# Mutating an antibody Fv against a Sutterellaceae helix-turn-helix regulator

One arginine on a target helix met both chains of the starting antibody, lying against a lysine and a phenylalanine while pairing with an aspartate. It belonged to a helix-turn-helix transcriptional regulator from Sutterellaceae, possibly represented here by a single domain.

Target sequence: MKSEAKFLTRKEVAERLRVSKSTVERMEAAGDIIGIVGFGNKKLYLEADVEKLLDNMCEQIHNRKKAVARLNTI

Starting Fv: VH: QVQLVQSGAEVKKPGASVKVSCKAFGYTFTDDYIHWVRQAPGQGLEWVGWIDPNSGDTNYAQKFQGRVTMTRDTSISTAYMELSRLRSDDTAVYYCARQHHETKLLEIWGQGTMVTVSS VL: DIQMTQSPSSVSASVGDRVTIACRASESVFAFLNWYQQRPGKAPQLLIYAADSLMSGVPSRFSGSGSGTDFTLTINSLQPEDFATYYCQQDLGDTSTFGGGTKLEIK

A model of the two together, with the target as the first chain:
């Protein structure tokens, strides 16, 4: 059974995450989220990918902590 | 062992440019980004930008867009920051700092370079 | 750019006191918040990363907390070596912003 994909604009992503649109742009530049060029060349984002972004933020924090711990054992 | 050593103090006139160097020791220079952070006398820290020494890619704080240029010479493990059209409020100590590629943290800092801009 | 506001700008305290320093971001930075200590004439030194994690060698009297927009650094039982200036820094994504600093003075 297909689920219906929901797309968000950059503004809607920013509202969901409580960040500015500029911050969404910087996150995209950093590879934290990928935009899709949609109708009229408007950049769109899958809602599921925004949810993955939040998980990715947590994993980035975890990975920093792991790296610090590993380097301290040298 | 790991350290960043910066060039010496500079005195400049308004309208001039300054180029500060930051030489890396004790690690693979191209692995880690170099950040530049400045501090005016008696004031706080202000992020200027970073350079990826591997690619030469840069990212500048909006305040410095159009006036700052960051470069590097990988053959001598040295990063550079050039600031143009200097004005008196550019007087500051300029630090370079290494962002470790795994931790993403600025743990290693240079000693700072004083740049004085006076009429 | 994300704005980082620190308060107070200065605080006077005695050895043994407990001090709390606040840092507020203009938008969510999640947990991408670091704390630095700077002594006069020296480069900043990283104390705390990821809002709450101490760097190696940092005494346990230092602690950090917060997420999103509101963060604190707490120093329990101040020691003479703790009198310095403290900065928060956000490093969300590929940019960075420092707070204005809090000068901690002995009195």
């Amino acid at each position: 059974m297909k689920s219906e994909a929901k797309f968000l604009t950059r503004k809607e992503v920013a509202e969901r995450l409580r960040v500015s649109k500029s911050t969404v742009e910087r996150m995209e530049a950093a590879g934290d989220i990928i935009g899709i060029v949609g109708f009229g060349n408007k950049k769109l984002y899958l809602e599921a990918d925004v949810e993955k972004l939040l998980d990715n933020m947590c994993e980035q924090i975890h990975n920093r902590k792991k790296a610090v711990a590993r380097l301290n054992t040298i | 062992q790991v350290q960043l050593v910066q060039s010496g103090a500079e005195v400049k006139k308004p309208g001039a440019s300054v180029k500060v160097s930051c030489k890396a020791f004790g690690y693979t220079f191209t692995d880690d980004y170099i950040h530049w952070v400045r501090q005016a006398p008696g004031q706080g820290l202000e992020w200027v930008g970073w350079i990826d020494p591997n690619s030469g890619d840069t990212n500048y704080a909006q305040k410095f867009q159009g006036r700052v240029t960051m470069t590097r010479d990988t053959s001598i493990s040295t990063a550079y920051m050039e600031l143009s059209r200097l004005r008196s409020d550019d007087t500051a100590v300029y630090y370079c700092a290494r962002q470790h590629h795994e931790t993403k943290l600025l743990e290693i800092w240079g000693q700072g370079t004083m740049v004085t801009v006076s009429s | 750019d994300i704005q980082m506001t620190q308060s107070p700008s200065s605080v006077s305290a005695s050895v043994g006191d407990r001090v709390t320093i606040a840092c507020r971001a203009s938008e969510s930075v999640f947990a991408f918040l670091n704390w630095y200590q700077q002594r006069p004439g020296k480069a900043p030194q990283l104390l705390i990363y990821a809002a709450d994690s101490l760097m190696s060698g940092v005494p346990s009297r230092f602690s950090g907390s917060g997420s999103g927009t509101d963060f604190t650094l707490t120093i329990n039982s101040l020691q003479p070596e703790d009198f310095a200036t403290y900065y928060c820094q956000q490093d969300l994504g590929d940019t960075s912003t420092f707070g204005g600093g809090t000068k901690l003075e002995i009195k």

All structures and effects on binding were computed predictions, and none was measured. Binder residues carry VH or VL and are numbered sequentially along each chain; unprefixed residues are the target's. Each step modified the parent sequence, the best design up to that point.

## VL L92M

VL L92, in CDR-L3, grazed T23, M27 and M57. The change to methionine seemed to help predicted binding and was carried forward. The new side chain only brushed V19 and T23, and VL F30 lost its packing against M27, so the contacts did not explain the gain.

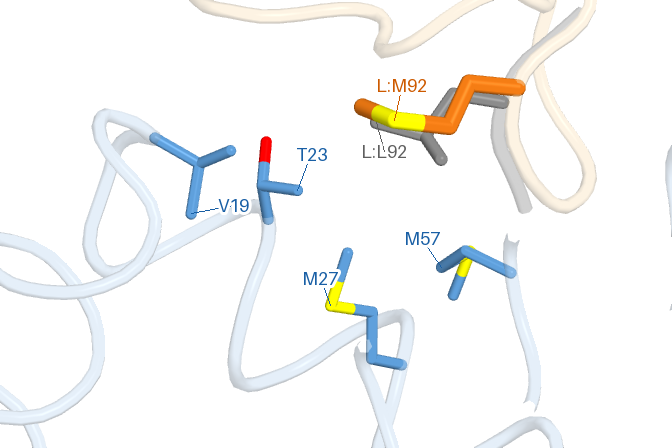
VL L92M, with the old side chain gray, the new one orange, and target V19, T23, M27 and M57 blue. Throughout, dashed lines are the polar contacts of just the one model drawn; the text counts only contacts that most of the models share.

## VL E27M

VL E27, in CDR-L1, lay against V19 and S20 and hydrogen-bonded to S20, its backbone and T23. Methionine reduced predicted binding and was discarded. It merely rested on T23, probably a poor exchange for a carboxylate that accepted several hydrogen bonds.

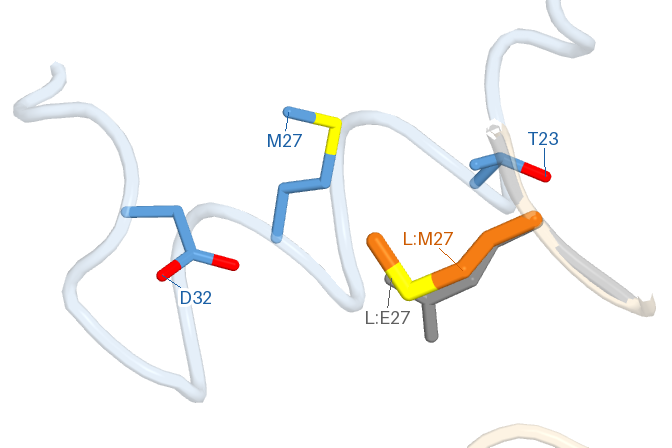
VL E27M near T23, M27 and D32, with the old binder overlaid on the new pose.

## VL E27M + VL S56G

The same glutamate was replaced along with VL S56, a CDR-L2 residue that grazed N72. The prediction placed the pair below the parent sequence. Glycine still grazed N72, while methionine again gave up the hydrogen bonds, the likelier source of the loss.

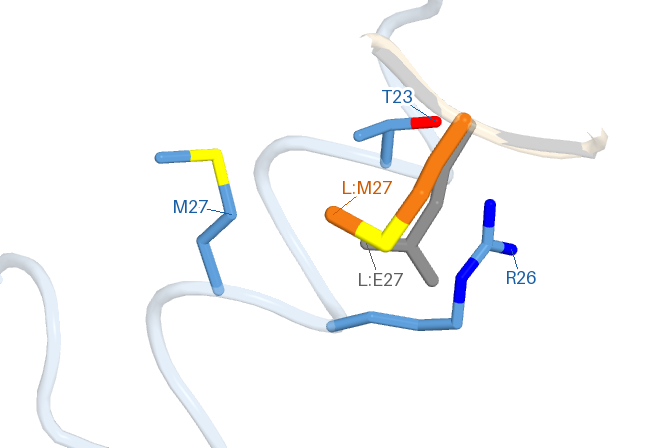
VL E27M near T23, R26 and M27, with the old binder overlaid on the new pose.

## VH K104D + VL D91Y

Both positions met the arginine R64: VH K104 in CDR-H3 by packing, and VL D91 in CDR-L3 through a salt bridge. The computed effect was strongly unfavorable. VH D104 packed against R64 and formed its own salt bridge, whereas VL Y91 hardly reached it. Relocating the charge apparently could not replace the original pairing, although neither mutation was tested alone.

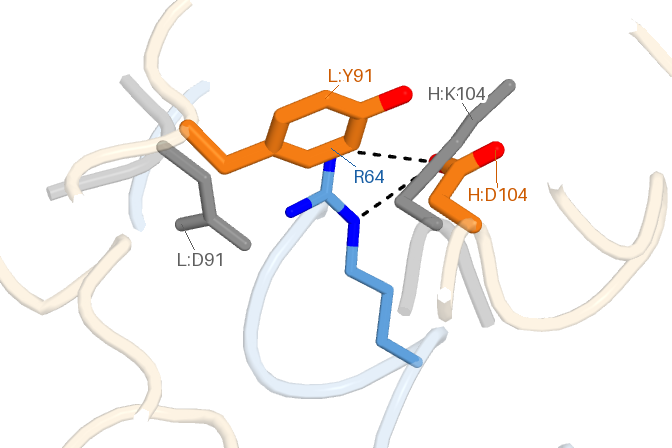
VH K104D + VL D91Y around R64.

## VL S56G

This step changed only the serine beside N72. It seemed to do nothing to predicted binding and was not kept. Glycine made similarly faint contact, which supported blaming VL E27M for the loss when the two were combined.

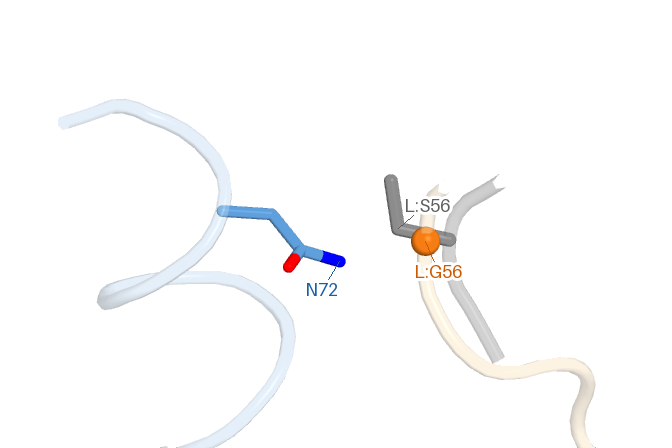
VL S56G beside N72.

## VH L105D + VL S28I

VH L105, in CDR-H3, brushed R64 and V68, while VL S28, in CDR-L1, lay against R18 and shared a backbone hydrogen bond with it. The variant reduced modelled binding. VH D105 grazed only V68, and VL I28 left R18 for L17, V19 and M27. The lost backbone bond or the new charge near a valine may have outweighed the added packing.

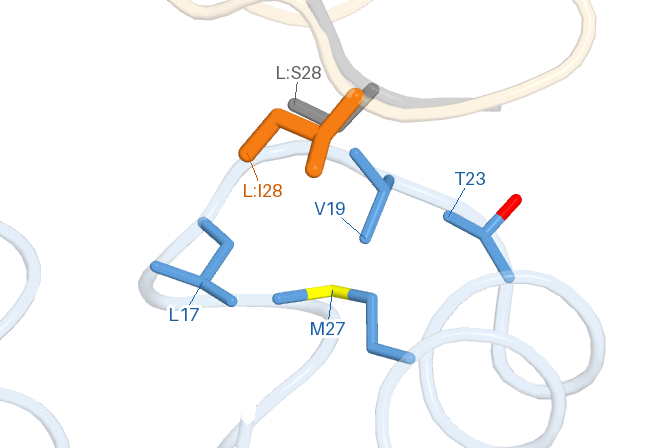
VL S28I near L17, V19, T23 and M27, with the old binder overlaid on the new pose.

## VL F32W + VL S53T

VL F32, in CDR-L1, nestled among M57, Q60, I61 and R64, and VL S53, in CDR-L2, skimmed K65. The prediction put this pair far below the parent sequence. Threonine gained a hydrogen bond to K65, but tryptophan lost M57. VL A31 and VL A50 also left I61, and VH K104 left R64, suggesting that the larger ring displaced its neighbors.

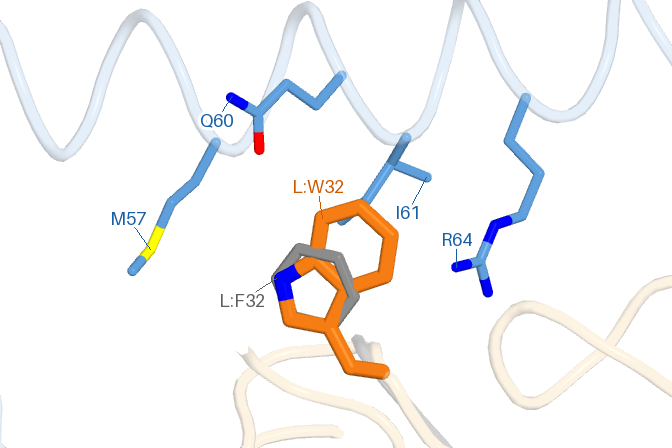
VL F32W among M57, Q60, I61 and R64.

## VH H100Y

VH H100, in CDR-H3, rested on L71. Tyrosine was computed to be unfavorable. It kept L71 and added packing and a hydrogen bond at A67, but VH E102 lost its salt bridge with R70, and VH T103 shifted from A67 and V68 to R64. The local gain probably cost more elsewhere in the loop.

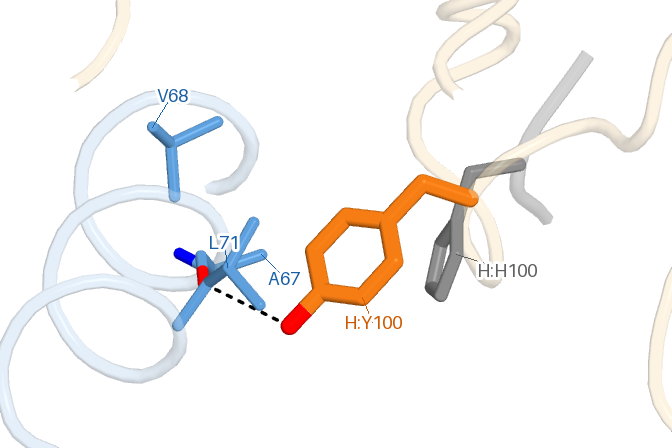
VH H100Y beside A67, V68 and L71.

## VL A31S + VL T95Q

VL A31, in CDR-L1, sat against I61, and VL T95, in CDR-L3, grazed R26. The change appeared to help predicted binding, and both mutations entered the parent sequence. Serine stayed on I61 and glutamine made no lasting contact, leaving the gain unexplained and attributable to neither alone.

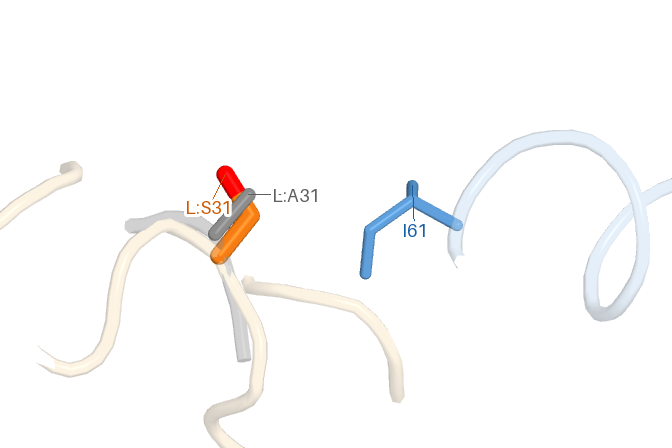
VL A31S beside I61.

## VL S31F

The newly installed serine, lying against I61, became phenylalanine. This lowered expected binding. The ring still contacted only I61. Since alanine and serine were both accommodated, the position may have had little room for bulk.

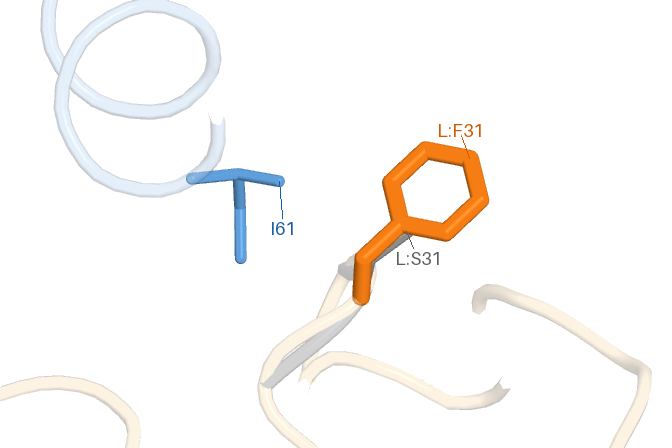
VL S31F beside I61.

## VH T28R + VL M92L

VH T28, in CDR-H1, had no stable target contact, while VL M92 by now packed against M57. The calculation placed the variant below the parent sequence. Arginine found no partner, and the restored leucine lay on M27 instead. Together with the first step, this suggested a preference for methionine at VL position 92.

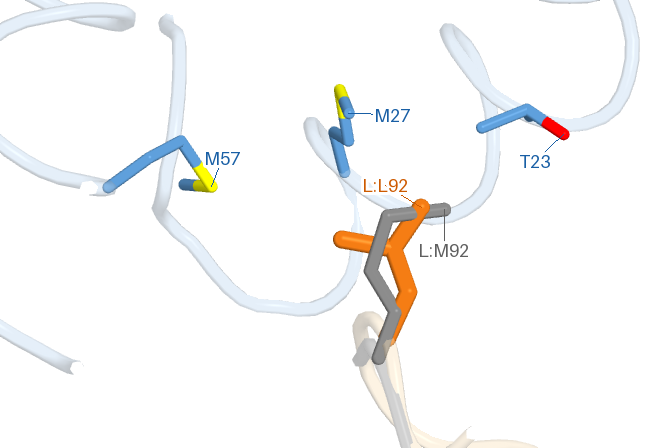
VL M92L near T23, M27 and M57.

## VH L105I

VH L105 made only glancing contact with R64 and V68. Its isomer was neutral for predicted binding and was not retained. Isoleucine brushed V68 alone and VL A50 gained packing on K65, consistent with a peripheral position tolerating a similar hydrophobic residue.

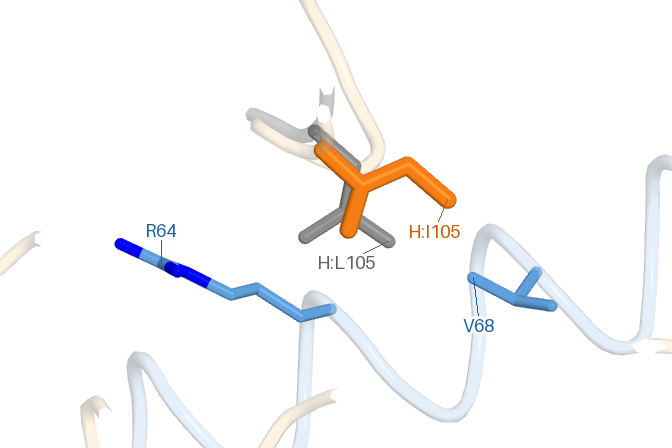
VH L105I near R64 and V68.

## VH T103W + VL F32W

VH T103, in CDR-H3, covered A67 and V68, and VL F32 contacted M57, Q60, I61 and R64. The two tryptophans seemed to hurt modelled binding severely. VH W103 reached L71 and made a backbone hydrogen bond to R64, but VH H100 lost L71 and VL W32 again lacked M57. Two large losses cast suspicion on VL F32W, though it was never isolated.

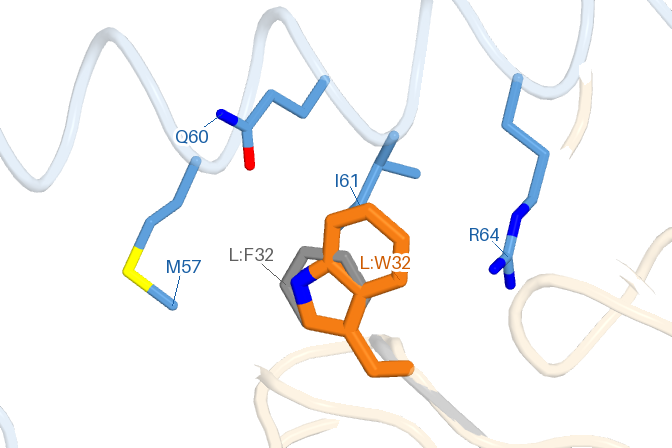
VL F32W with M57, Q60, I61 and R64.

## VL D52Q + VL G93L

VL D52, in CDR-L2, formed a salt bridge with K65, whereas VL G93, in CDR-L3, had no persistent contact. The variant improved predicted binding and became the parent sequence. Glutamine only skimmed K65, but leucine packed against R26 and M27. R26 also gained a hydrogen bond from the VL M92 backbone and a salt bridge with VL D94. This new patch plausibly outweighed the lost ion pair, although the two mutations were not separated.

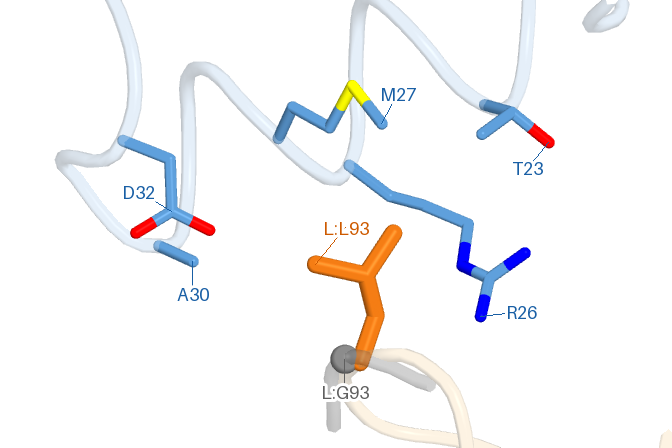
VL G93L near T23, R26, M27, A30 and D32.

## VL S28K + VL L93F

VL S28 held R18 through packing and a backbone hydrogen bond, and VL L93 lay across R26 and M27. The prediction set the pair far below the parent sequence. Lysine only brushed L17, R18 and V19, while phenylalanine settled on T23, M27 and M57, and both polar links to R26 disappeared. Disruption at either arginine could have contributed.

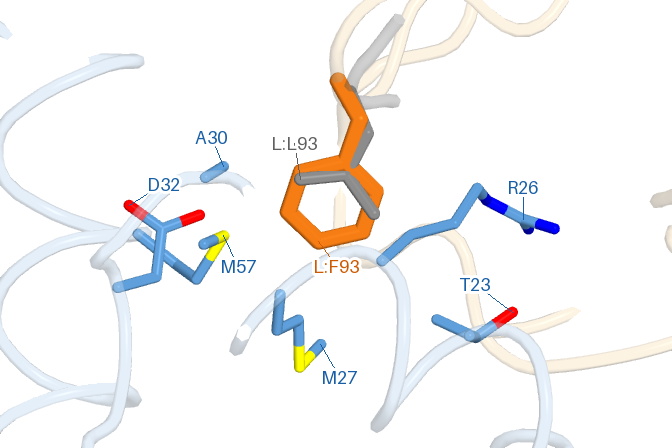
VL L93F near T23, R26, M27, A30, D32 and M57.

## VH E102D + VL E27S

VH E102, in CDR-H3, paired with R70, and VL E27 hydrogen-bonded to S20 and T23. The computed effect was strongly unfavorable. Aspartate merely grazed A67, serine kept only the packing on V19, and the polar links to R26 were lost too. Both replacements were probably too short to reach the glutamates' partners.

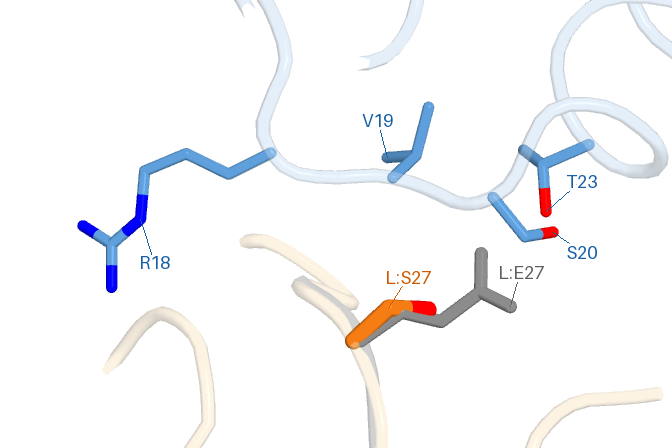
VL E27S near R18, V19, S20 and T23.

## VL Q95L

VL Q95 lightly touched R26. Leucine seemed to leave predicted binding unchanged and was not adopted. It packed against R26, which formed a salt bridge with VL D1 while losing its bonds to VL M92 and VL D94, apparently an even trade.

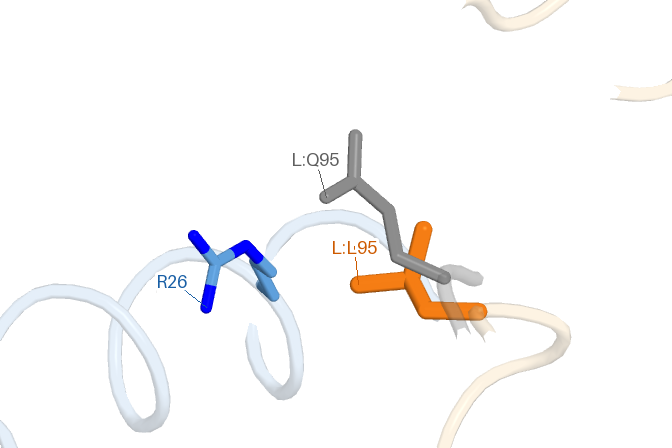
VL Q95L beside R26.

## VL A31S + VL D52Q + VL L92M + VL G93L + VL T95Q

The best design carried these five mutations. It was predicted to bind far better than the starting Fv, and its interface was modelled with confidence.

Final Fv: VH: QVQLVQSGAEVKKPGASVKVSCKAFGYTFTDDYIHWVRQAPGQGLEWVGWIDPNSGDTNYAQKFQGRVTMTRDTSISTAYMELSRLRSDDTAVYYCARQHHETKLLEIWGQGTMVTVSS VL: DIQMTQSPSSVSASVGDRVTIACRASESVFSFLNWYQQRPGKAPQLLIYAAQSLMSGVPSRFSGSGSGTDFTLTINSLQPEDFATYYCQQDMLDQSTFGGGTKLEIK

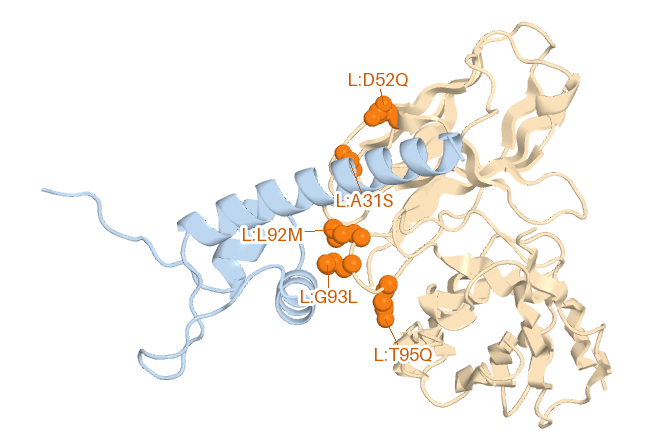
The final complex, with the target pale blue, the binder pale orange and the mutated side chains as orange spheres.

The predictions favored a binder that followed the target's helical surface with closely fitted side chains. Phenylalanines at VL 30 and VL 32 covered M27, L54, M57 and I61, small residues at VL 31 and VL 50 adjoined I61, and VL Y49, VH T103 and VH H100 extended the packing to V68 and L71. Acidic residues met the arginines, with VL D91 at R64, VH E102 at R70 and VL D94 at R26. Near the target's loop, the preferred designs kept the hydrogen bonds of VL E27 and the VL S28 backbone, while CDR-L3 fared best with methionine at VL 92 and leucine at VL 93.

The predictions disfavored replacing VL E27 with a hydrophobic residue and placing larger aromatics at VL 31 or VH 100. On the weaker evidence of paired mutations, they also disfavored tryptophan at VL 32, bulkier residues at VL 28 or VL 93, shortening the two glutamates, and moving the acidic partner of R64. New contacts generally brought no predicted benefit when they displaced those of neighboring residues.